Engineer: The target is D,D-heptose 1,7-bisphosphate phosphatase from Bacillales.

Target sequence: MNKAVFLDRDGVINECMTERVKHVNRPSDLFILPGVAEAISKLNSAGFLIIIVTNQGGVGLRFMKPETLVRIHERLLSILKKQDAHIHDIAACIHKPKEVCACRKPNPGMIMTMAEKYEIDLANSFMVGDMETDIAAGKAAGTKTIRIGPEDENADFSAPSLLEAIPYILNQTTALKER

Starting minibinder: MSEKERLIEKMKKEFPEVFEEYLKEIGLGPDEFLEDLFAMFGDNPELAFEFMKELKARLKERRRRR

Modelled complex:
Amino acid sequence: MNKAVFLDRDGVINECMTERVKHVNRPSDLFILPGVAEAISKLNSAGFLIIIVTNQGGVGLRFMKPETLVRIHERLLSILKKQDAHIHDIAACIHKPKEVCACRKPNPGMIMTMAEKYEIDLANSFMVGDMETDIAAGKAAGTKTIRIGPEDENADFSAPSLLEAIPYILNQTTALKER
Amino acid sequence: MSEKERLIEKMKKEFPEVFEEYLKEIGLGPDEFLEDLFAMFGDNPELAFEFMKELKARLKERRRRR
């Protein structure tokens, strides 16, 4: 079975809610946060699948066309690939926030679908996000959970950035290798 | 009257073109749209307001291209 790190997109991989970018509405709004490419490359080298799971309710609200979200994600993958950071897949919930669905976080549906597709061992995998809903989704799926930003008592670990979470992730995996 | 209700009234007053043009275009009623908007931003009034400013700017840009 494979091990994965599930990543939220906004606030974990790319900048948002700052003066230069409030919301990523087009490819030109996409700015990768410091250290993210390095962090992903390290996780790649450690044998993790890297899968983005993101709520994109703006598509359902018609703030963004589905085609624009595709172009945003193509640019994201291109930028990271040039820095030797590989994303294996992207799951996006495009339903309106109040629409009933099985995929929008905190529902674990996107994580569970990817786990089936890639035969992922969820108990030895991680969900990393900067929102309470990310932590809830990971817990519901049975992953370990990491909160980016302020300390979160509901998460297994908290770190100010993805890069600073890497030692924790690798140390949890090292326990298995020491056998 | 709640803080959320006061913000909604302020938005309707400041962004009439969003409620008159944009919502008609996307087929949403005002109350349904506002519920979704606040759900998207976690009931953060500043972020919702900034989003409304962006919508107004998009409508203004479309009018210029006419």

Analyst: Every structure and binding effect discussed here is computed rather than measured.

Engineer: What does Glu35Arg/Glu54His do to the starting binder?

Analyst: Predicted binding is weaker. The substitutions remove negative charge from the binder's third and fourth helices, but neither design docks reliably, so contacts cannot explain the drop. The starting design remains the current lead.

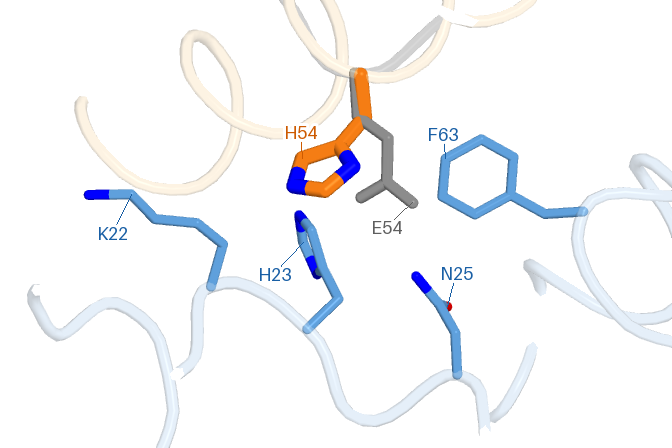
Glu54His near target Lys22, His23, Asn25 and Phe63, with the old binder laid onto the new pose; old side chains are gray, new ones orange and target residues blue. The close-ups each come from a single predicted structure, whose polar contacts are dashed; some don't hold up in repeat predictions, and the text doesn't count them.

Engineer: And Tyr22Ser/Ile26Trp, in the second helix?

Analyst: That is expected to reduce affinity. One side chain shrinks and the other grows, but the binding mode is still uncertain, leaving the cause open. Neither substitution is kept.

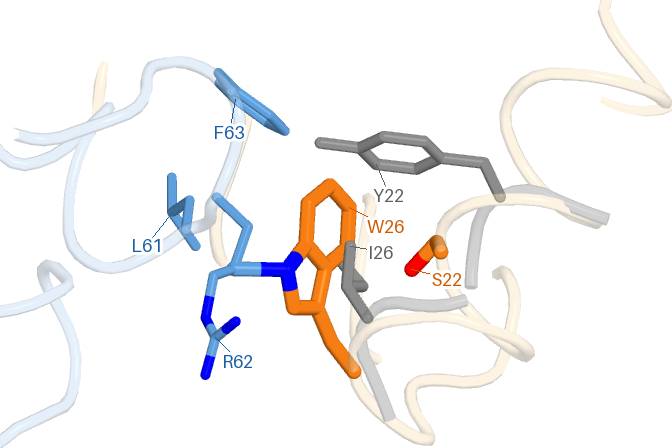
Tyr22Ser/Ile26Trp with target Leu61, Arg62 and Phe63.

Engineer: How about Leu47Gln/Glu50Asp, in the fourth helix?

Analyst: It is predicted to be tolerated, with essentially no change. A polar residue at 47 and a shorter acid at 50 still give no dependable placement, so the current lead stays.

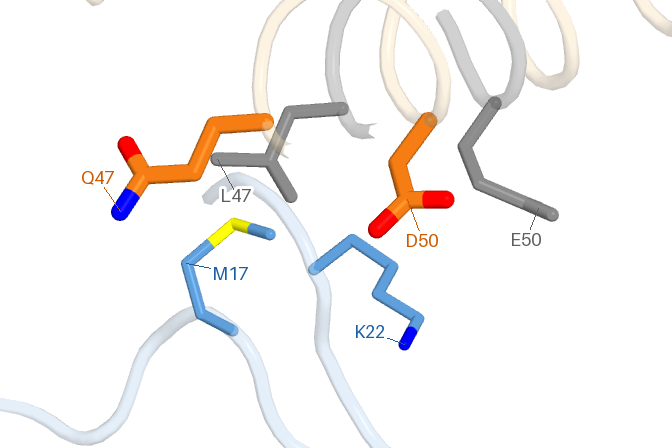
Leu47Gln/Glu50Asp with target Met17 and Lys22.

Engineer: What happens with Asp36Glu/Leu47Phe?

Analyst: Predicted binding is stronger, and a defined interface appears. Glu36, in the third helix, lies against target Leu61, Lys96 and Lys98 and hydrogen-bonds to the Lys98 backbone. Phe47 rests on target Met17 and Lys22. Glutamate's extra reach and the ring's broad nonpolar face may both help, though their effects cannot be separated. This candidate becomes the current lead.

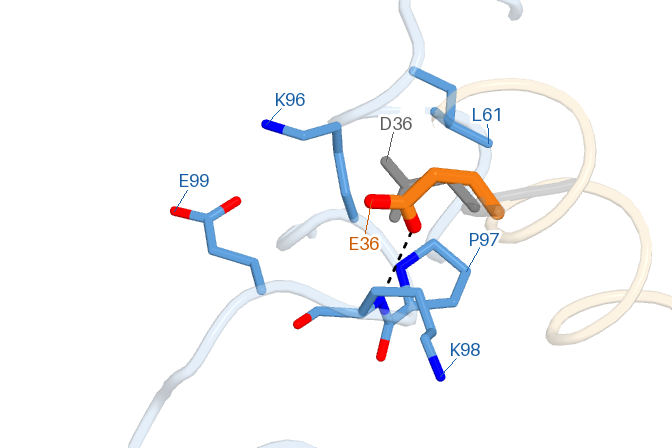
Asp36Glu with target Leu61 and Lys96 through Glu99.

Engineer: What about Glu36Gly/Phe47Leu?

Analyst: The pair is predicted to be damaging, and the docking becomes uncertain again. Glycine has no side chain to reach the target's Lys98 backbone, while leucine replaces the ring that covered Met17 and Lys22. Either could be responsible, and Glu36 and Phe47 stay.

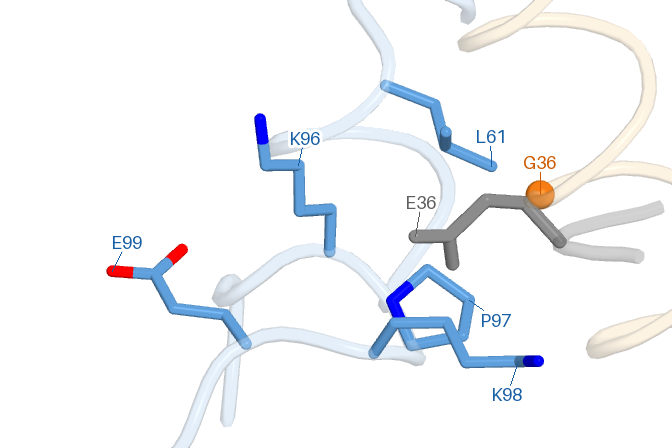
Glu36Gly with target Leu61 and Lys96 through Glu99.

Engineer: And Leu37Lys/Phe51Leu?

Analyst: Predicted binding is much weaker, with no reliable placement. Phe51, in the fourth helix, contacts target Phe63 in the current lead, and leucine may cover that ring poorly. Leu37 has no consistent target contact, but a charge there could disturb the binder's own packing. We keep neither.

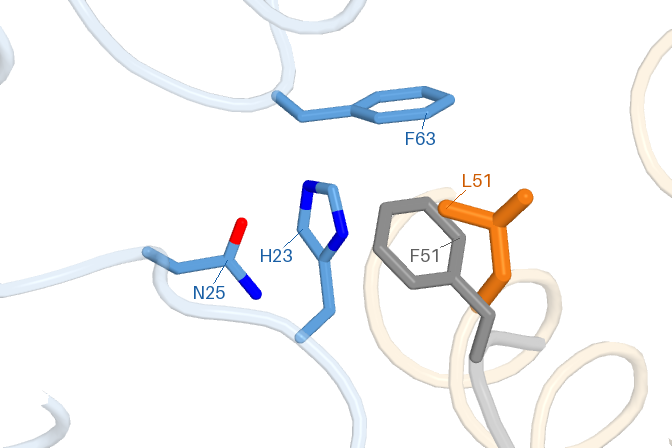
Phe51Leu with target His23, Asn25 and Phe63.

Engineer: How does Leu28Met/Glu36Tyr fare?

Analyst: It is expected to reduce affinity sharply, and it is set aside. Leu28, in a binder loop, leans on target Lys96, which Glu36 also touches. After the substitutions the binder has no settled position. A bulky tyrosine may be unable to reproduce glutamate's backbone hydrogen bond, although methionine could contribute too.

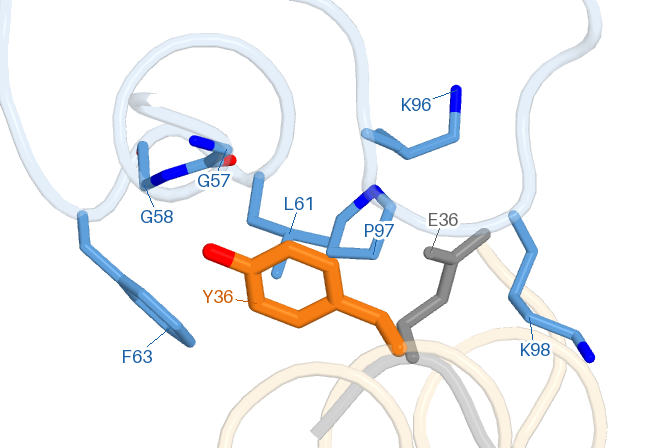
Glu36Tyr laid onto the earlier design's pose, with target Leu61, Lys96, Pro97 and Lys98.

Engineer: What if the pairing is Glu36Tyr/Ala39Val?

Analyst: That is predicted to be severely damaging, again leaving the docking unresolved. Ala39 sits against target Lys98, where branched valine might crowd it. Tyr36 is common to both candidates, which casts suspicion on it without isolating it. The current lead holds.

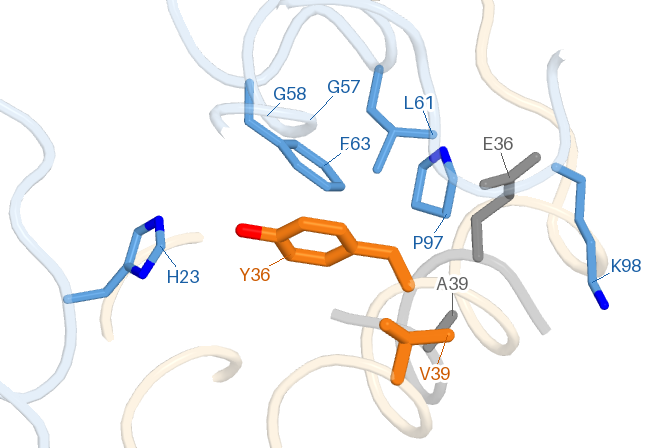
Glu36Tyr/Ala39Val with target Leu61, Phe63, Pro97 and Lys98.

Engineer: What comes of Ile26Leu/Glu54Phe?

Analyst: This is expected to enhance affinity, and it becomes the current lead. Ile26 touches target Arg62, whereas Leu26 reaches Leu61 as well. Phe54 meets target Asn25, where glutamate has no lasting contact. Binder Ala39 shifts from Lys98 to Pro97, and binder Glu25 loses a backbone hydrogen bond to Arg62. The added nonpolar contact plausibly outweighs that loss.

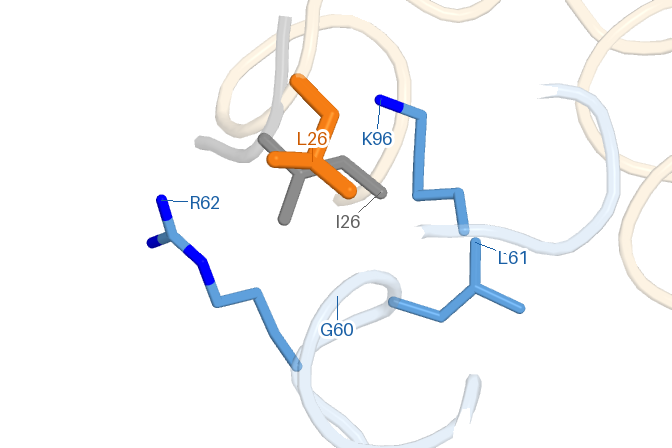
Ile26Leu with target Gly60, Leu61, Arg62 and Lys96.

Engineer: And Ala39Ile/Phe51Leu?

Analyst: Predicted binding is far weaker, so both are dropped. Ile39 adds target Lys98 to alanine's contact with Pro97, and binder Glu35 gains a salt bridge to Lys98. However, Leu51 touches only target Phe63, while Phe51 also reaches His23 and Asn25. Both Leu51 candidates fare badly, suggesting a preference for a ring, but crowding at 39 remains possible.

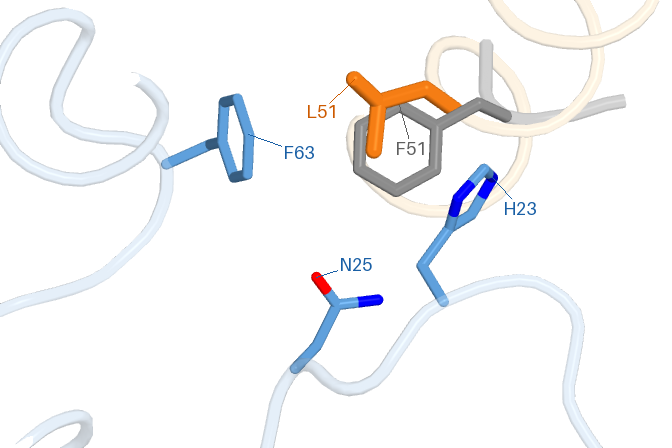
Phe51Leu with target His23, Asn25 and Phe63.

Engineer: What is the effect of Met40Phe/Glu46Arg?

Analyst: It is predicted to be advantageous, and both carry forward. Like methionine, Phe40 in the third helix contacts target His23, Gly57, Leu61 and Phe63, but it trades Pro97 for Gly58. Glycines leave the backbone exposed, which may suit a flat ring. Position 46 has no consistent contact before or after, and binder Phe54 loses its contact with Asn25. Phe40 is the more visible explanation, though the charge reversal could matter.

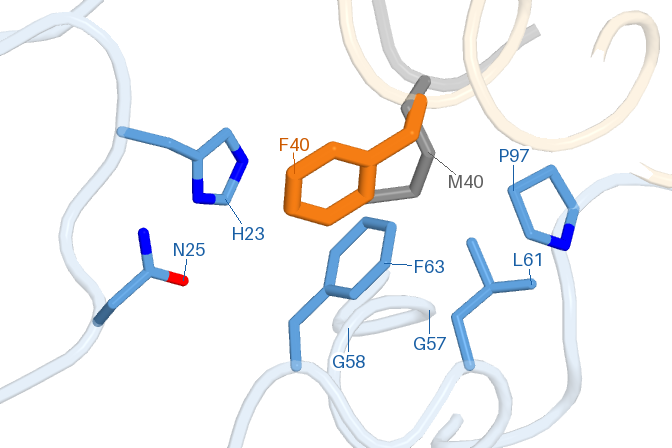
Met40Phe with target His23, Gly57, Gly58, Leu61, Phe63 and Pro97.

Engineer: How about Tyr22Asn/Glu35Thr?

Analyst: Expected affinity falls steeply, and the binder no longer docks convincingly. Its Tyr22 hydrogen-bonds to the target's Leu61 backbone and lies against Phe63; asparagine is probably too short to do both. Glu35 only grazes target Lys98, making the tyrosine the likelier loss. The current lead is unchanged.

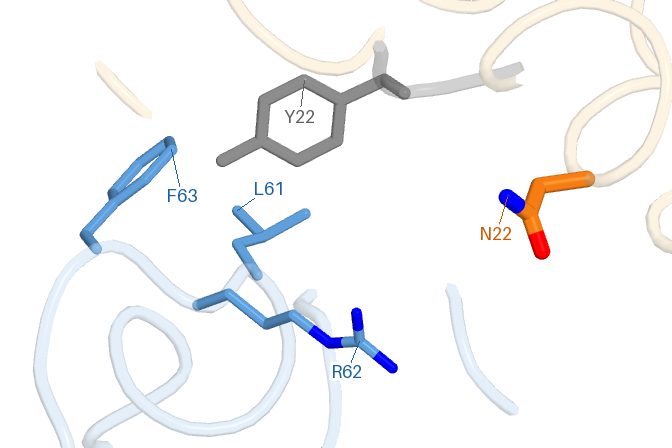
Tyr22Asn laid onto the earlier design's pose, with target Leu61, Arg62 and Phe63.

Engineer: And Glu35Leu/Phe40Ser?

Analyst: Predicted binding is much weaker, with no trustworthy pose. Small, polar serine would probably leave a gap where Phe40 covers target His23, Gly57, Gly58, Leu61 and Phe63. That seems more important than Glu35's marginal contact, though both change together. Neither is retained.

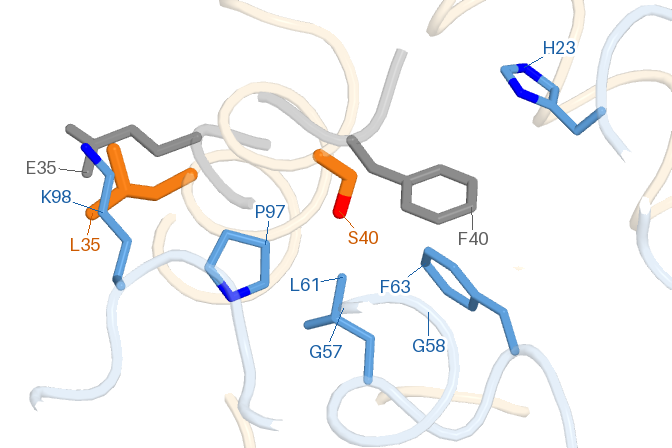
Glu35Leu/Phe40Ser with target His23, Gly57, Gly58, Leu61, Phe63 and Lys98.

Engineer: What does Phe33Tyr/Arg58Lys do?

Analyst: It is predicted to be highly damaging and is discarded. Phe33, in the third helix, rests against target Phe63, which tyrosine only brushes. Arg58, in the fourth, hydrogen-bonds to the backbone of target Arg62 and Phe63, while lysine makes no lasting contact. Keeping the charge appears insufficient, perhaps because arginine's broad guanidinium group can bridge neighboring carbonyls.

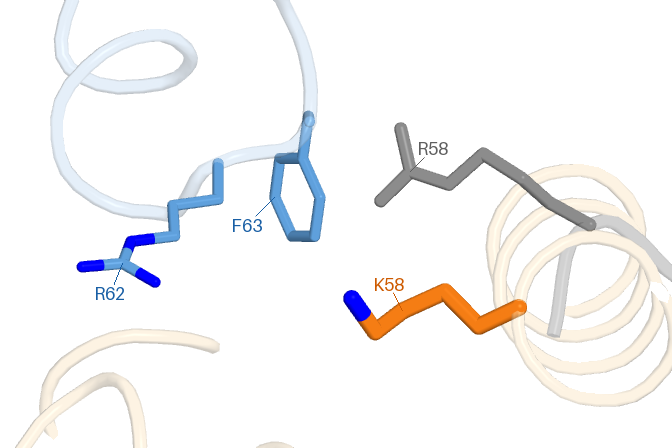
Arg58Lys with target Arg62 and Phe63.

Engineer: How does Lys4Arg/Gly42Arg/Phe51Tyr turn out?

Analyst: Predicted binding is stronger, making this the current lead. Gly42, in a binder loop, has no steady contact, but Arg42 reaches target Met17 and Met131 and forms a salt bridge with Asp130. Tyr51 keeps target Phe63 but loses Asn25, and position 4 stays off the interface. Binder Tyr22 also gains packing against Leu61, and binder Glu50 pairs with target Lys22. Arg42 plausibly helps by combining a long nonpolar stem with a complementary charge, but it is not isolated.

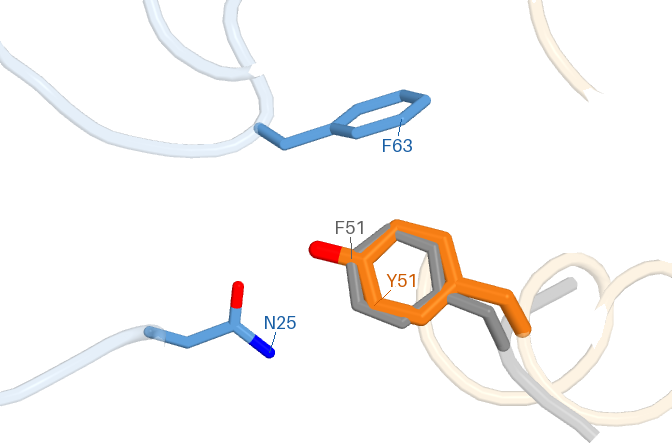
Phe51Tyr with target Asn25 and Phe63.

Engineer: What about Glu25Gly/Lys56Arg?

Analyst: That is expected to reduce affinity, so we keep neither. Binder Glu25's salt bridge with target Arg62 gives way to a backbone hydrogen bond, while position 56 makes no steady contact either way. Binder Phe41 gains contact with target Lys22, but Tyr22 loses its hold on Leu61 and Glu50 loses its salt bridge. Glycine may also loosen the second helix.

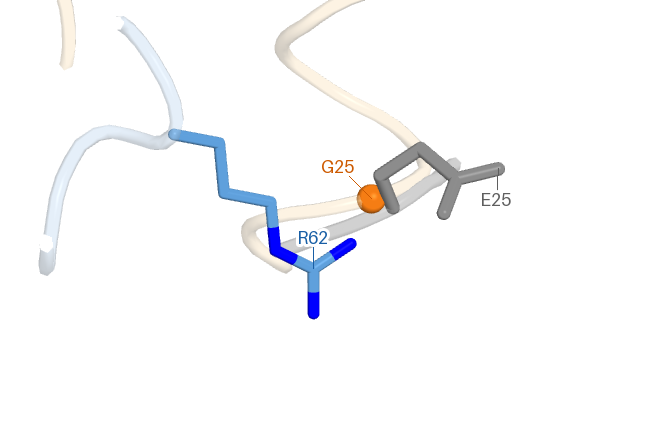
Glu25Gly with target Arg62.

Engineer: And Leu34Ile/Phe41Gln/Phe49Tyr?

Analyst: Predicted binding is weaker, and the current lead stands. Positions 34 and 49 stay clear of the target. Phe41 skims target Met17, Lys22 and His23, and glutamine skims only Met17 and His23. Binder Arg42 gains a hydrogen bond to the Asp10 backbone and Tyr51 reaches Asn25, but Tyr22 loses Leu61 and Glu25 loses its bridge to Arg62. Altered packing within the binder may be shifting its second helix.

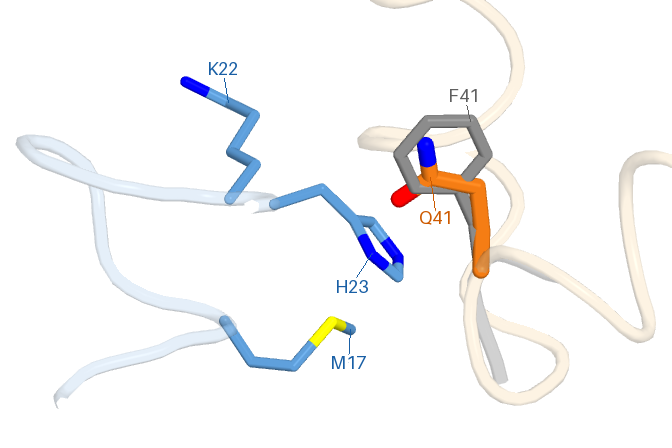
Phe41Gln with target Met17, Lys22 and His23.

Engineer: What happens with Glu25Gln/Glu36Lys/Phe47Leu?

Analyst: It is predicted to be severely damaging, leaving no dependable binding mode. Gln25 lacks the charge that pairs with target Arg62, Lys36 would bring positive charge beside target Lys96 and Lys98, and Leu47 removes the ring against Met17 and Lys22. Any of these could contribute, and none is kept.

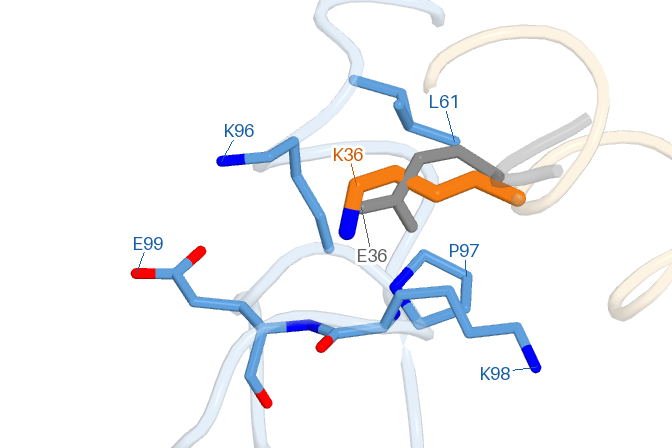
Glu36Lys laid onto the earlier design's pose, with target Leu61 and Lys96 through Glu99.

Engineer: Which design is best overall?

Analyst: The current lead, carrying Lys4Arg/Ile26Leu/Asp36Glu/Met40Phe/Gly42Arg/Glu46Arg/Leu47Phe/Phe51Tyr/Glu54Phe. Its predicted binding is far stronger than the starting design's, and its interface is modelled with confidence.

Its sequence: MSERERLIEKMKKEFPEVFEEYLKELGLGPDEFLEELFAFFRDNPRFAFEYMKFLKARLKERRRRR

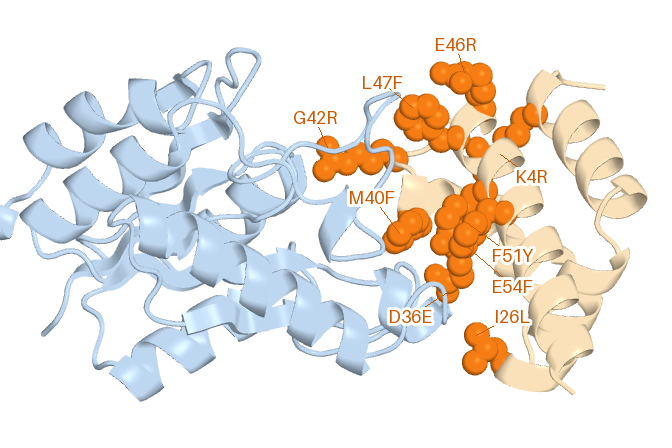
The whole final complex, with the target pale blue, the binder pale orange and side chains that differ from the start as orange spheres.

Engineer: So what does this target want from a binder?

Analyst: The predictions favor aromatic and nonpolar cover around target Leu61 and Phe63, supplied by binder Tyr22, Leu26, Phe33, Leu37, Phe40, Tyr51 and Leu55. Binder Phe47 covers target Met17 and Lys22, Leu28 meets Lys96, and a small Ala39 sits against Pro97.

They also favor side chains that reach the target's backbone: Tyr22 to Leu61, Glu36 to Lys98, and Arg58 to Arg62 and Phe63. Complementary charges surround these, with binder Glu25 pairing with target Arg62, Arg42 with Asp130, Glu50 with Lys22 and, in the final model, Arg46 with Glu19.

Because substitutions come in groups, the cautions are inferences. The predictions argue against giving up the rings at binder positions 22, 40, 47 and 51, replacing the glutamates at 25 and 36, or enlarging Ala39. Even swaps that look conservative, such as tyrosine at 33 with lysine at 58, can carry a large predicted cost.